Interviewer: How does a binder grip a short helix whose exposed face is mostly alanine, with a valine, an arginine and an aspartate among them? That is the problem posed by this site on a YciI family protein from Alphaproteobacteria, and the binder is a nanobody.

The target sequence is MLFAVTLLDRPGADALRDATSAAHRDFVAAHAARMLLGGPLTDESGTRNIGSLIILEARTEAEARALLTEEPYCKAGVFEQVILRPFRPVLHNPELI

The starting nanobody is QVQLQESGGGLVQAGGSLRLSCAASGITISGNAMAWYRQTPGKQRERIAIIFSGGGTDYVDSVKGRFTISRDDAKNTMYLQMNSLIPEDTAVYYCNLLVYTDGRYRPFWGRGTQVTVSS

Folding the sequences together gives this model.
């Protein structure tokens, strides 16, 4: 199954992101094969990260949530809101990225 | 030009050992995760071991305790020590490097090395 995961930073999270970024990159490497798409959400200028969006493969919602509890930004408390919902891809256009 | 070159494959009897090497050129492995994959005919590549930039490792259950992944960043080389080999380990083994640069993840692959375990 695929899950759409939107993660929104709490105010002042930039320093915590910077301190955690190496661990986050290792986590992405460990799970890259189950990530259909991922990247930062930005402010309106496009220059500052304010969250993350991930399309994540897992067998169940419980497994997807368990994976997020091991994710280093989540563990460090970067995010104030995490929205996780089952996702069914009905359109795919890879030329846009 | 980035290249990953696997070596150390071959024919070995069951219960034997092999050590695979993956030498990188045109890019540094330092700061990047590396992995070993294997593929049998008609199946998708399976990641069997990963080594992180900080030196942490993870393995699939079928090789845990028998295989050891390691890295030597000064030699720009990753290794896989394969002990207690069984015929089910017969596959083409691929080196993988995942680089984060310019805001993107870029995978690089070696050409593969054959490992054949005879009973």
């Amino acid at each position: 199954m695929l899950f759409a995961v939107t993660l929104l930073d709490r105010p002042g999270a930039d320093a915590l992101r910077d301190a955690t970024s190496a661990a986050h990159r290792d986590f992405v490497a460990a799970h890259a094969a189950r990530m259909l798409l991922g990247g930062p959400l930005t402010d309106e200028s496009g220059t500052r990260n304010i969250g993350s969006l991930i399309i994540l493969e897992a067998r169940t919602e419980a497994e997807a949530r368990a994976l997020l509890t091991e994710e280093p930004y989540c563990k460090a408390g970067v995010f104030e809101q995490v929205i996780l919902r089952p996702f069914r891809p009905v359109l795919h256009n890879p030329e846009l990225i | 030009q980035v290249q990953l070159q696997e070596s150390g494959g071959g024919l070995v009897q069951a219960g034997g050992s092999l050590r695979l090497s993956c030498a990188a050129s045109g890019i540094t492995i330092s700061g990047n995760a590396m992995a070993w994959y294997r593929q049998t005919p008609g199946k998708q590549r399976e990641r069997i071991a990963i080594i992180f930039s900080g030196g942490g490792t993870d393995y699939v259950d079928s090789v845990k305790g028998r295989f050891t992944i390691s890295r030597d960043d000064a030699k720009n080389t990753m290794y896989l020590q394969m002990n207690s080999l069984i015929p089910e380990d017969t596959a083409v083994y691929y080196c993988n490097l995942l680089v984060y640069t310019d805001g993107r993840y870029r995978p690089f692959w070696g050409r593969g090395t054959q490992v054949t375990v005879s009973s």

Designer: All structures and outcomes here come from computational prediction, and real binding may differ. Numbering runs sequentially along each chain, without an antibody scheme. The site spans target residues Ala22 to Ala32. The binder starts by meeting it with framework Arg47, with Ile50, Phe52 and Ser53 in CDR2, and with Leu98, Tyr100 and Tyr105 in CDR3.

Interviewer: The binder's Tyr105 rests against target Val28. What happens to affinity with Y105F?

Designer: Predicted affinity falls, and the model cannot place the binder reliably. Only a hydroxyl is removed, and the tyrosine's contacts don't explain why that matters.

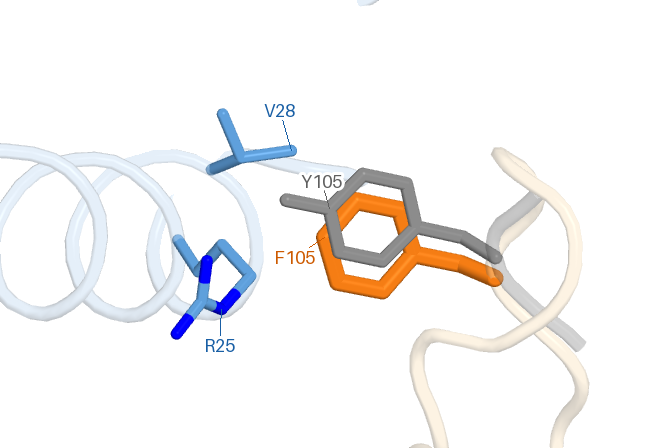
Y105F near target Arg25 and Val28, with the old side chain gray, the new one orange and target residues blue. In every panel, a dashed line is a polar contact in that particular model; the text goes by what most predictions agree on, which may be fewer bonds.

Interviewer: Does Y105E, at that same Val28 contact, leave binding intact?

Designer: No, it is predicted to impair binding, with no dependable pose. A charged carboxylate probably makes a poor partner for valine.

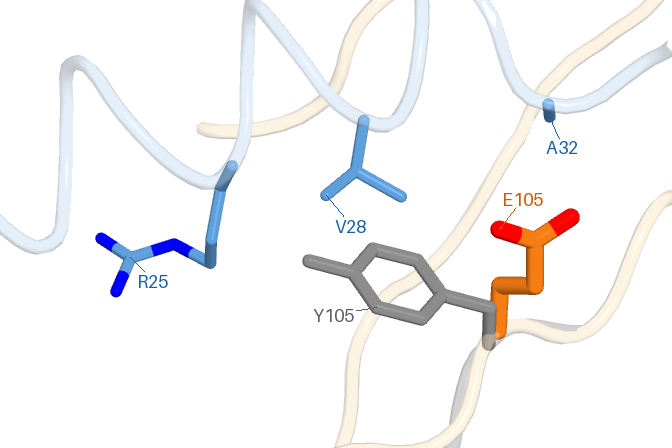
Y105E laid onto the parent's pose, with target Arg25, Val28 and Ala32.

Interviewer: Does the binder do better with the opposite charge against Val28, Y105R?

Designer: No, worse in the prediction, and its placement is again uncertain. A flexible, charged side chain may be unable to stand in for the ring.

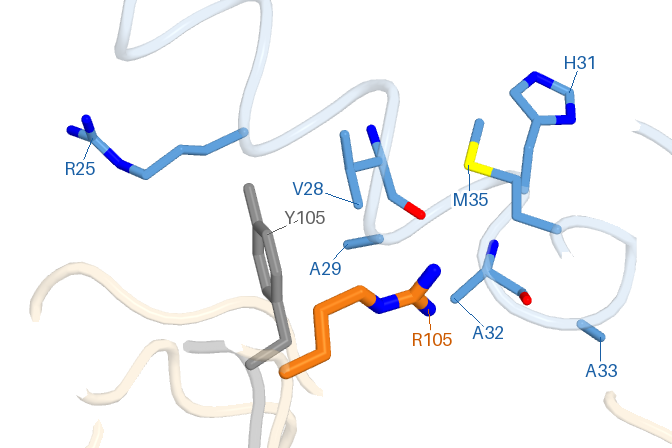
Y105R laid onto the parent's pose, with target residues including Arg25, Val28 and Ala32.

Interviewer: Is Y105A, which trims that ring to a methyl group, an improvement over the parent sequence?

Designer: No, it's a predicted step backward, without a settled pose. Since neutral replacements also fare poorly, charge cannot be the whole story. The position seems to want tyrosine's particular shape and polarity, so Tyr105 stays.

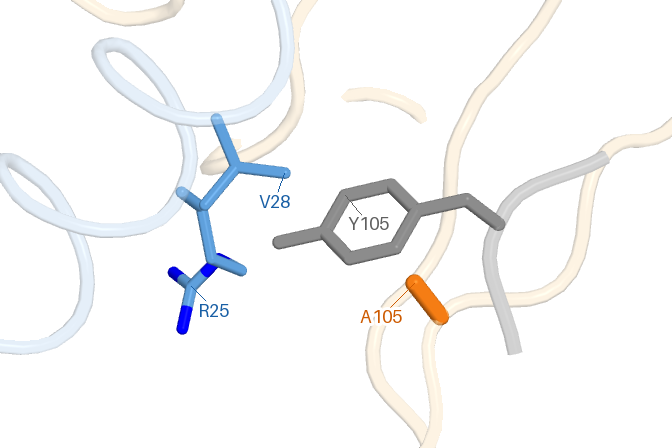
Y105A with target Arg25 and Val28.

Interviewer: The binder's Leu98 touches target Ala29. What happens if we go with L98F?

Designer: Predicted binding improves. Phe98 covers Val28, Ala29 and Ala32, and Tyr105 gains a contact with target Arg25. A broad ring probably spans these low, nonpolar side chains better than leucine can. This design becomes the parent sequence.

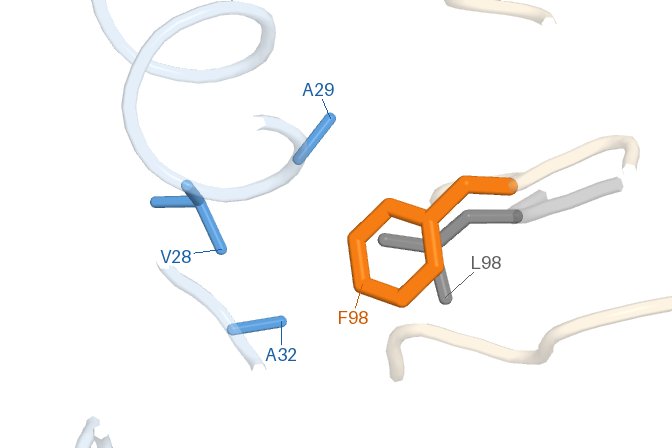
L98F with target Val28, Ala29 and Ala32.

Interviewer: In CDR2, Phe52 lies against target Asp26 and Ala30. What does F52L do to affinity?

Designer: Computed affinity rises. Leu52 touches only Asp26, but the binder's Ile50 now reaches Ala30, and the backbone of its Gly54 hydrogen-bonds to Asp26. The smaller side chain may let the loop settle against the helix. F52L joins the parent sequence.

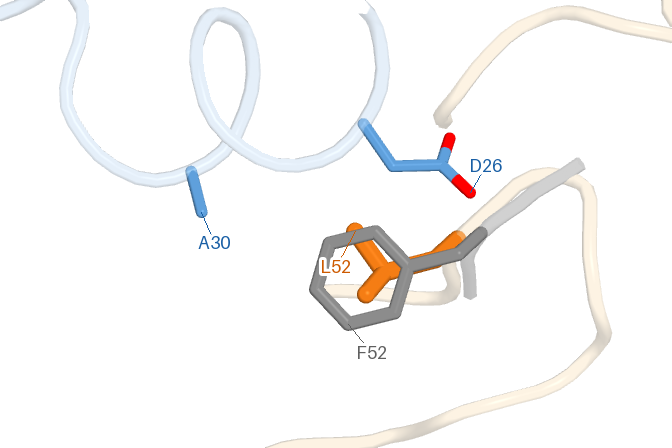
F52L with target Asp26 and Ala30.

Interviewer: So Leu52 and the Gly54 backbone both meet Asp26. Does L52R with G54Y leave binding intact?

Designer: No, it is predicted to impair binding severely, and no credible pose emerges. Arginine might be expected to pair with aspartate, but two bulky newcomers could crowd the loop. Neither can be blamed individually.

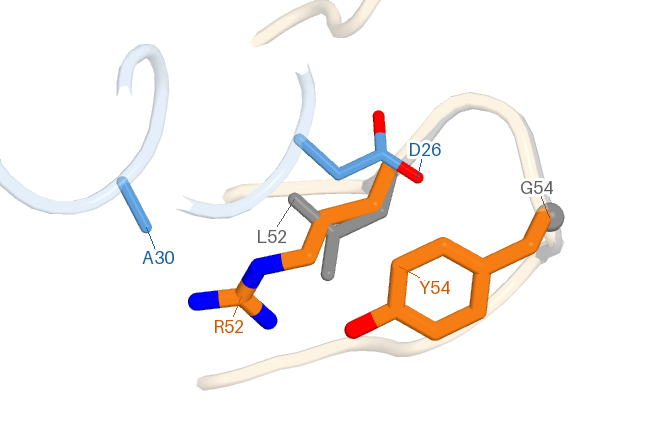
L52R and G54Y laid onto the parent's pose, with target Asp26 and Ala30.

Interviewer: The binder's Ser53 hydrogen-bonds to Asp26 through both side chain and backbone, while Tyr105 contacts Arg25 and Val28. Is binding better with S53R and Y105W?

Designer: No, far worse in the model, which finds no reliable arrangement. The pair removes serine's hydroxyl and enlarges the ring at 105, and either could disturb the fit.

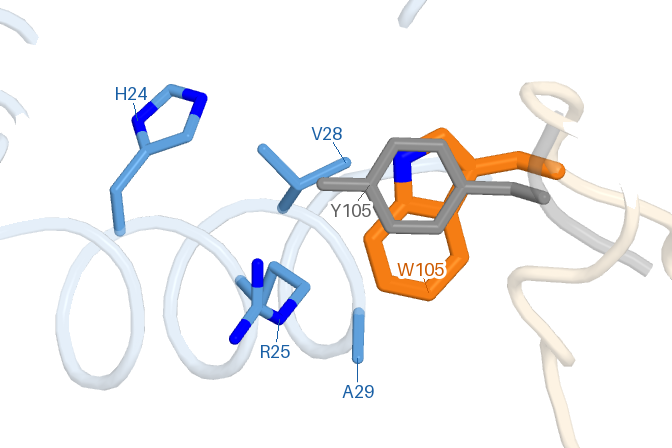
Y105W with target His24, Arg25, Val28 and Ala29.

Interviewer: Gly103 in CDR3 has no lasting contact with the target. Is G103N an improvement?

Designer: No, it's predicted to be on par. Asn103 also stays clear of the target, which probably explains the indifference. The parent sequence is unchanged.

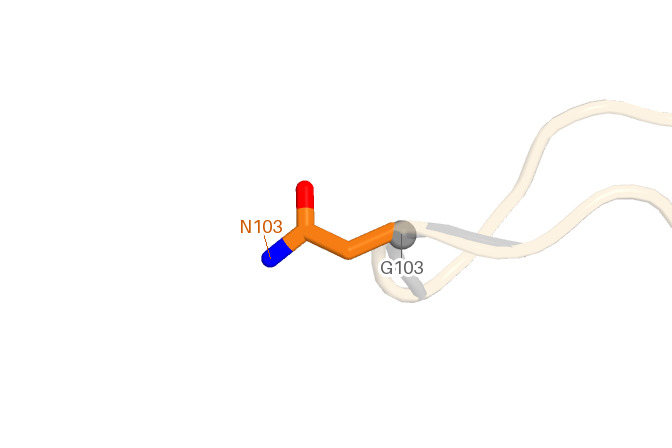
G103N, with no target residue close enough to be drawn.

Interviewer: Ala33 in the binder's CDR1 only grazes target Asp26 and Ala29. What happens with A33M?

Designer: Modelled binding gets weaker. Met33 does reach Ala29 and Ala30, but Ile50 loses Ala30, Phe98 loses Val28, and the Gly54 backbone bond to Asp26 disappears. The longer side chain seems to prop the surfaces apart, costing more than it adds.

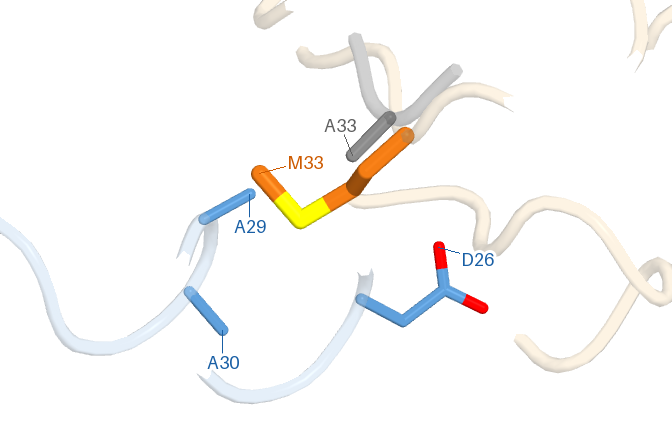
A33M with target Asp26, Ala29 and Ala30.

Interviewer: Ile50 sits on target Ala30, and Leu52 on Asp26. What happens to affinity when I50E and L52E come in together?

Designer: Predicted affinity falls sharply, and the binder has no convincing placement. Two negative charges near Asp26 probably bring repulsion and are costly to bury, though their separate effects are unknown.

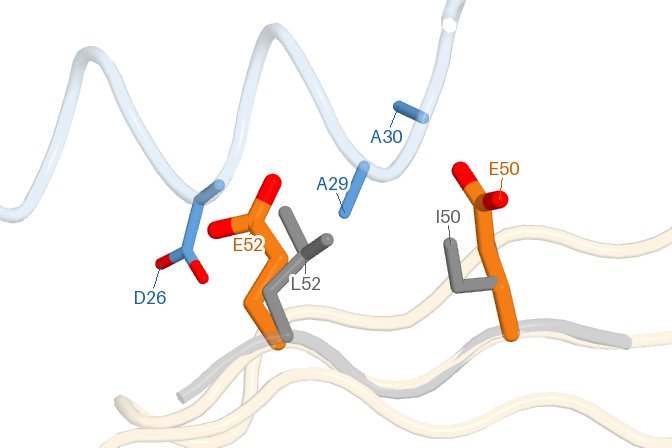
I50E and L52E laid onto the parent's pose, with target Asp26, Ala29 and Ala30.

Interviewer: At those same Ala30 and Asp26 contacts, do I50Y and L52H leave binding intact?

Designer: No, the model has them badly impairing it, with the pose again unresolved. Rigid, partly polar rings may fit poorly where compact aliphatic side chains sit, but this design cannot separate the two substitutions.

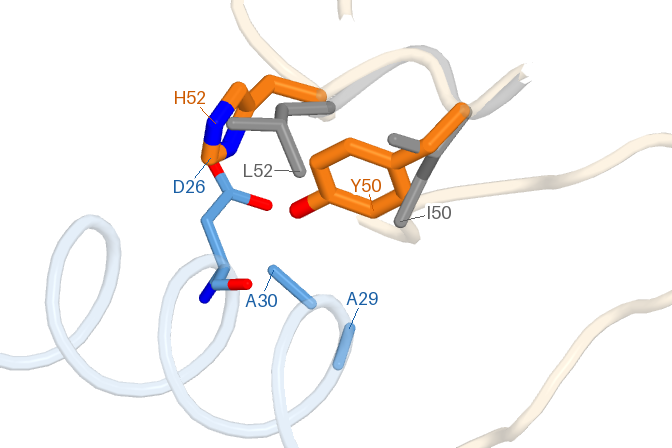
I50Y and L52H laid onto the parent's pose, with target Asp26, Ala29 and Ala30.

Interviewer: Take Ser53, bonded to Asp26, and Tyr105, against Arg25 and Val28. Does the binder do better with S53N and Y105M?

Designer: No, it is predicted to bind much worse. Asn53 keeps the backbone bond to Asp26 but lacks the side-chain one. Met105 touches Arg25, Val28 and Ala29, while Phe98 loses Val28. The missing bond and the altered packing could both contribute.

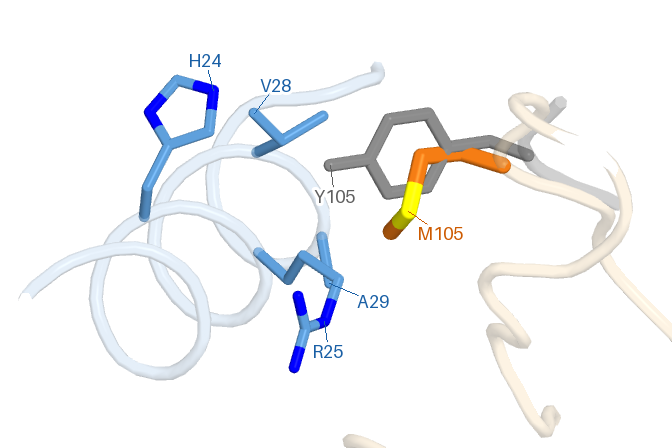
Y105M with target His24, Arg25, Val28 and Ala29.

Interviewer: With Tyr105 touching Arg25 as well as Val28 in the current parent sequence, is Y105R an improvement here?

Designer: No, it's a large predicted step backward, with no trustworthy pose. It removes the tyrosine and may also put like charges side by side, given the target's Arg25.

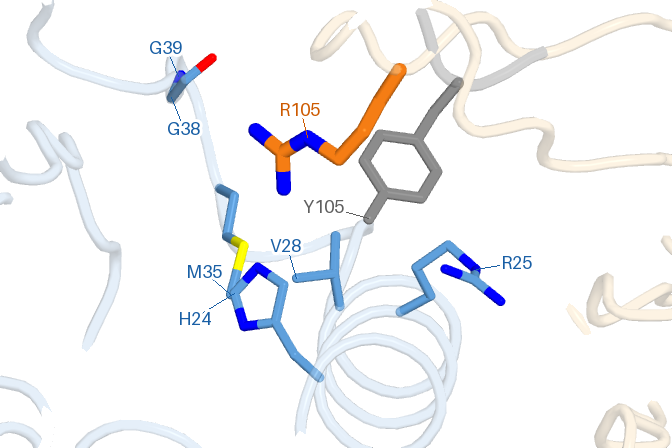
Y105R with target residues including His24, Arg25 and Val28.

Interviewer: Gly54 offers Asp26 only its backbone, and Gly103 has no steady partner. What happens if we go with G54L and G103N?

Designer: Binding is expected to improve. Leu54 keeps the backbone bond and adds contacts with target Ala22 and Ala23, while Asn103 remains away from the target. G103N alone made little difference on this parent, so the gain probably comes from leucine covering more of the nonpolar helix face. Both substitutions enter the parent sequence.

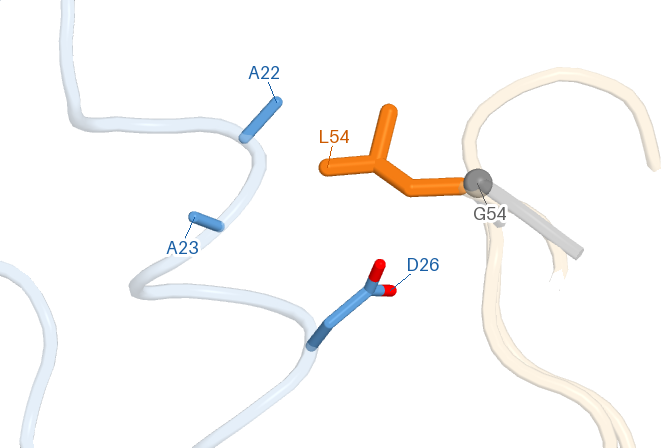
G54L with target Ala22, Ala23 and Asp26.

Interviewer: The binder's Tyr100 leans on target Arg25. What does Y100Q do to affinity?

Designer: Predicted affinity falls. Gln100 hardly reaches Arg25. An aromatic face can lie along arginine's chain and interact with its positive charge, which glutamine probably cannot match.

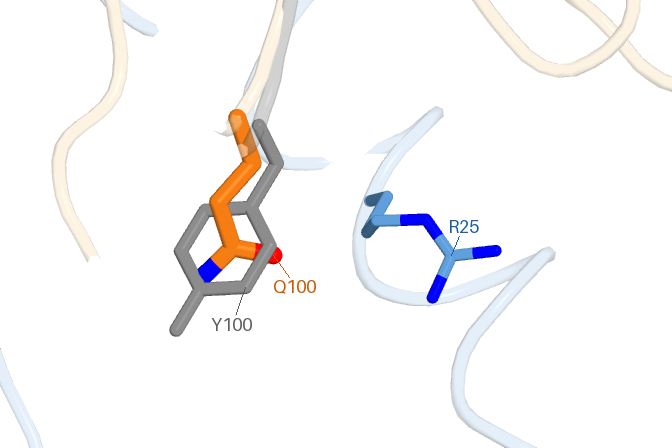
Y100Q with target Arg25.

Interviewer: Leu54 covers Ala22 and Ala23 and bonds to Asp26, while Phe98 spans Val28, Ala29 and Ala32. Does L54K with F98L leave binding intact?

Designer: No, it greatly impairs predicted binding. Lys54 merely brushes Asp26, Leu98 retains only Ala29, and the binder's Arg47 no longer presses against Ala30. Nonpolar coverage shrinks at both ends of the site, a likely cause, though I can't apportion the loss.

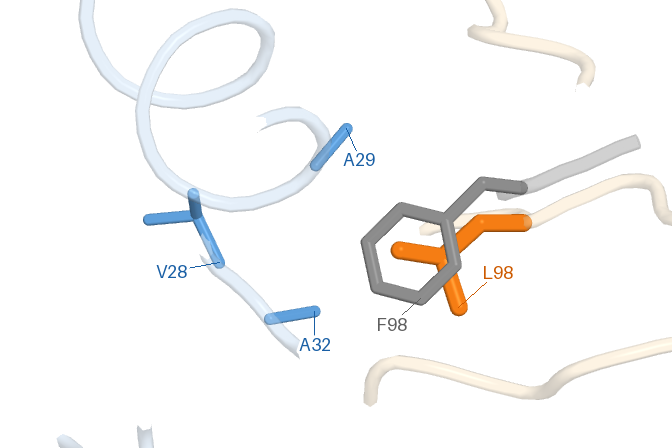
F98L with target Val28, Ala29 and Ala32.

Interviewer: Phe98, over Val28, Ala29 and Ala32, shares Val28 with Tyr105, which also meets Arg25. Is binding better with F98M and Y105I?

Designer: No, far worse by prediction. Met98 only skims Ala32, and Ile105 only skims Val28. Tyr100 picks up Val28, but Arg47 loses its packing against Ala30. Being hydrophobic seems insufficient here, as this pair fails to reproduce the rings' coverage.

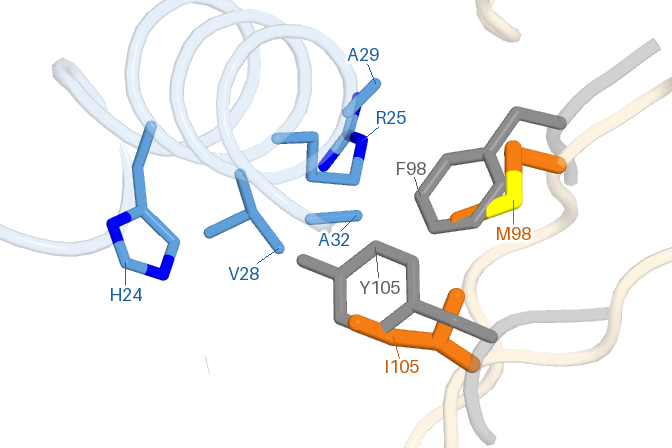
F98M and Y105I with target His24, Arg25, Val28, Ala29 and Ala32.

Interviewer: Which design comes out best overall?

Designer: The one carrying F52L, G54L, L98F and G103N. It is predicted to bind far better than the starting nanobody, and its interface is modelled with confidence.

Its sequence is QVQLQESGGGLVQAGGSLRLSCAASGITISGNAMAWYRQTPGKQRERIAIILSLGGTDYVDSVKGRFTISRDDAKNTMYLQMNSLIPEDTAVYYCNLFVYTDNRYRPFWGRGTQVTVSS

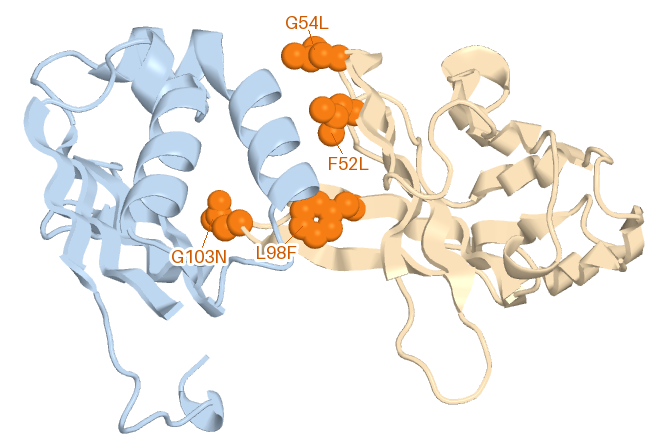
The final complex, with the target pale blue, the binder pale orange and side chains that differ from the start as orange spheres.

Interviewer: What does this target want from a binder?

Designer: The predictions favor broad nonpolar coverage of the helix, with hydrogen bonds to its aspartate. In CDR3, that means aromatic rings: Phe98 over target Val28, Ala29 and Ala32, Tyr100 against Arg25, and Tyr105 against Arg25 and Val28. Even phenylalanine falls short of tyrosine at 105.

In CDR2, they favor aliphatic side chains: Ile50 on Ala30, Leu52 against Asp26, and Leu54 over Ala22 and Ala23. Ser53 and the backbone at 54 supply the bonds to Asp26. Framework Arg47 hydrogen-bonds to the target backbone at Ala29 and Ala30, though no design tests its importance. Position 103 accepts either glycine or asparagine.

The predictions argue against giving up the CDR3 rings or adding bulk at binder position 33. They also discourage charged residues at the CDR2 contacts, although that evidence comes only from paired substitutions. On this helix, a larger side chain appears to help when it covers new surface without dislodging its neighbors.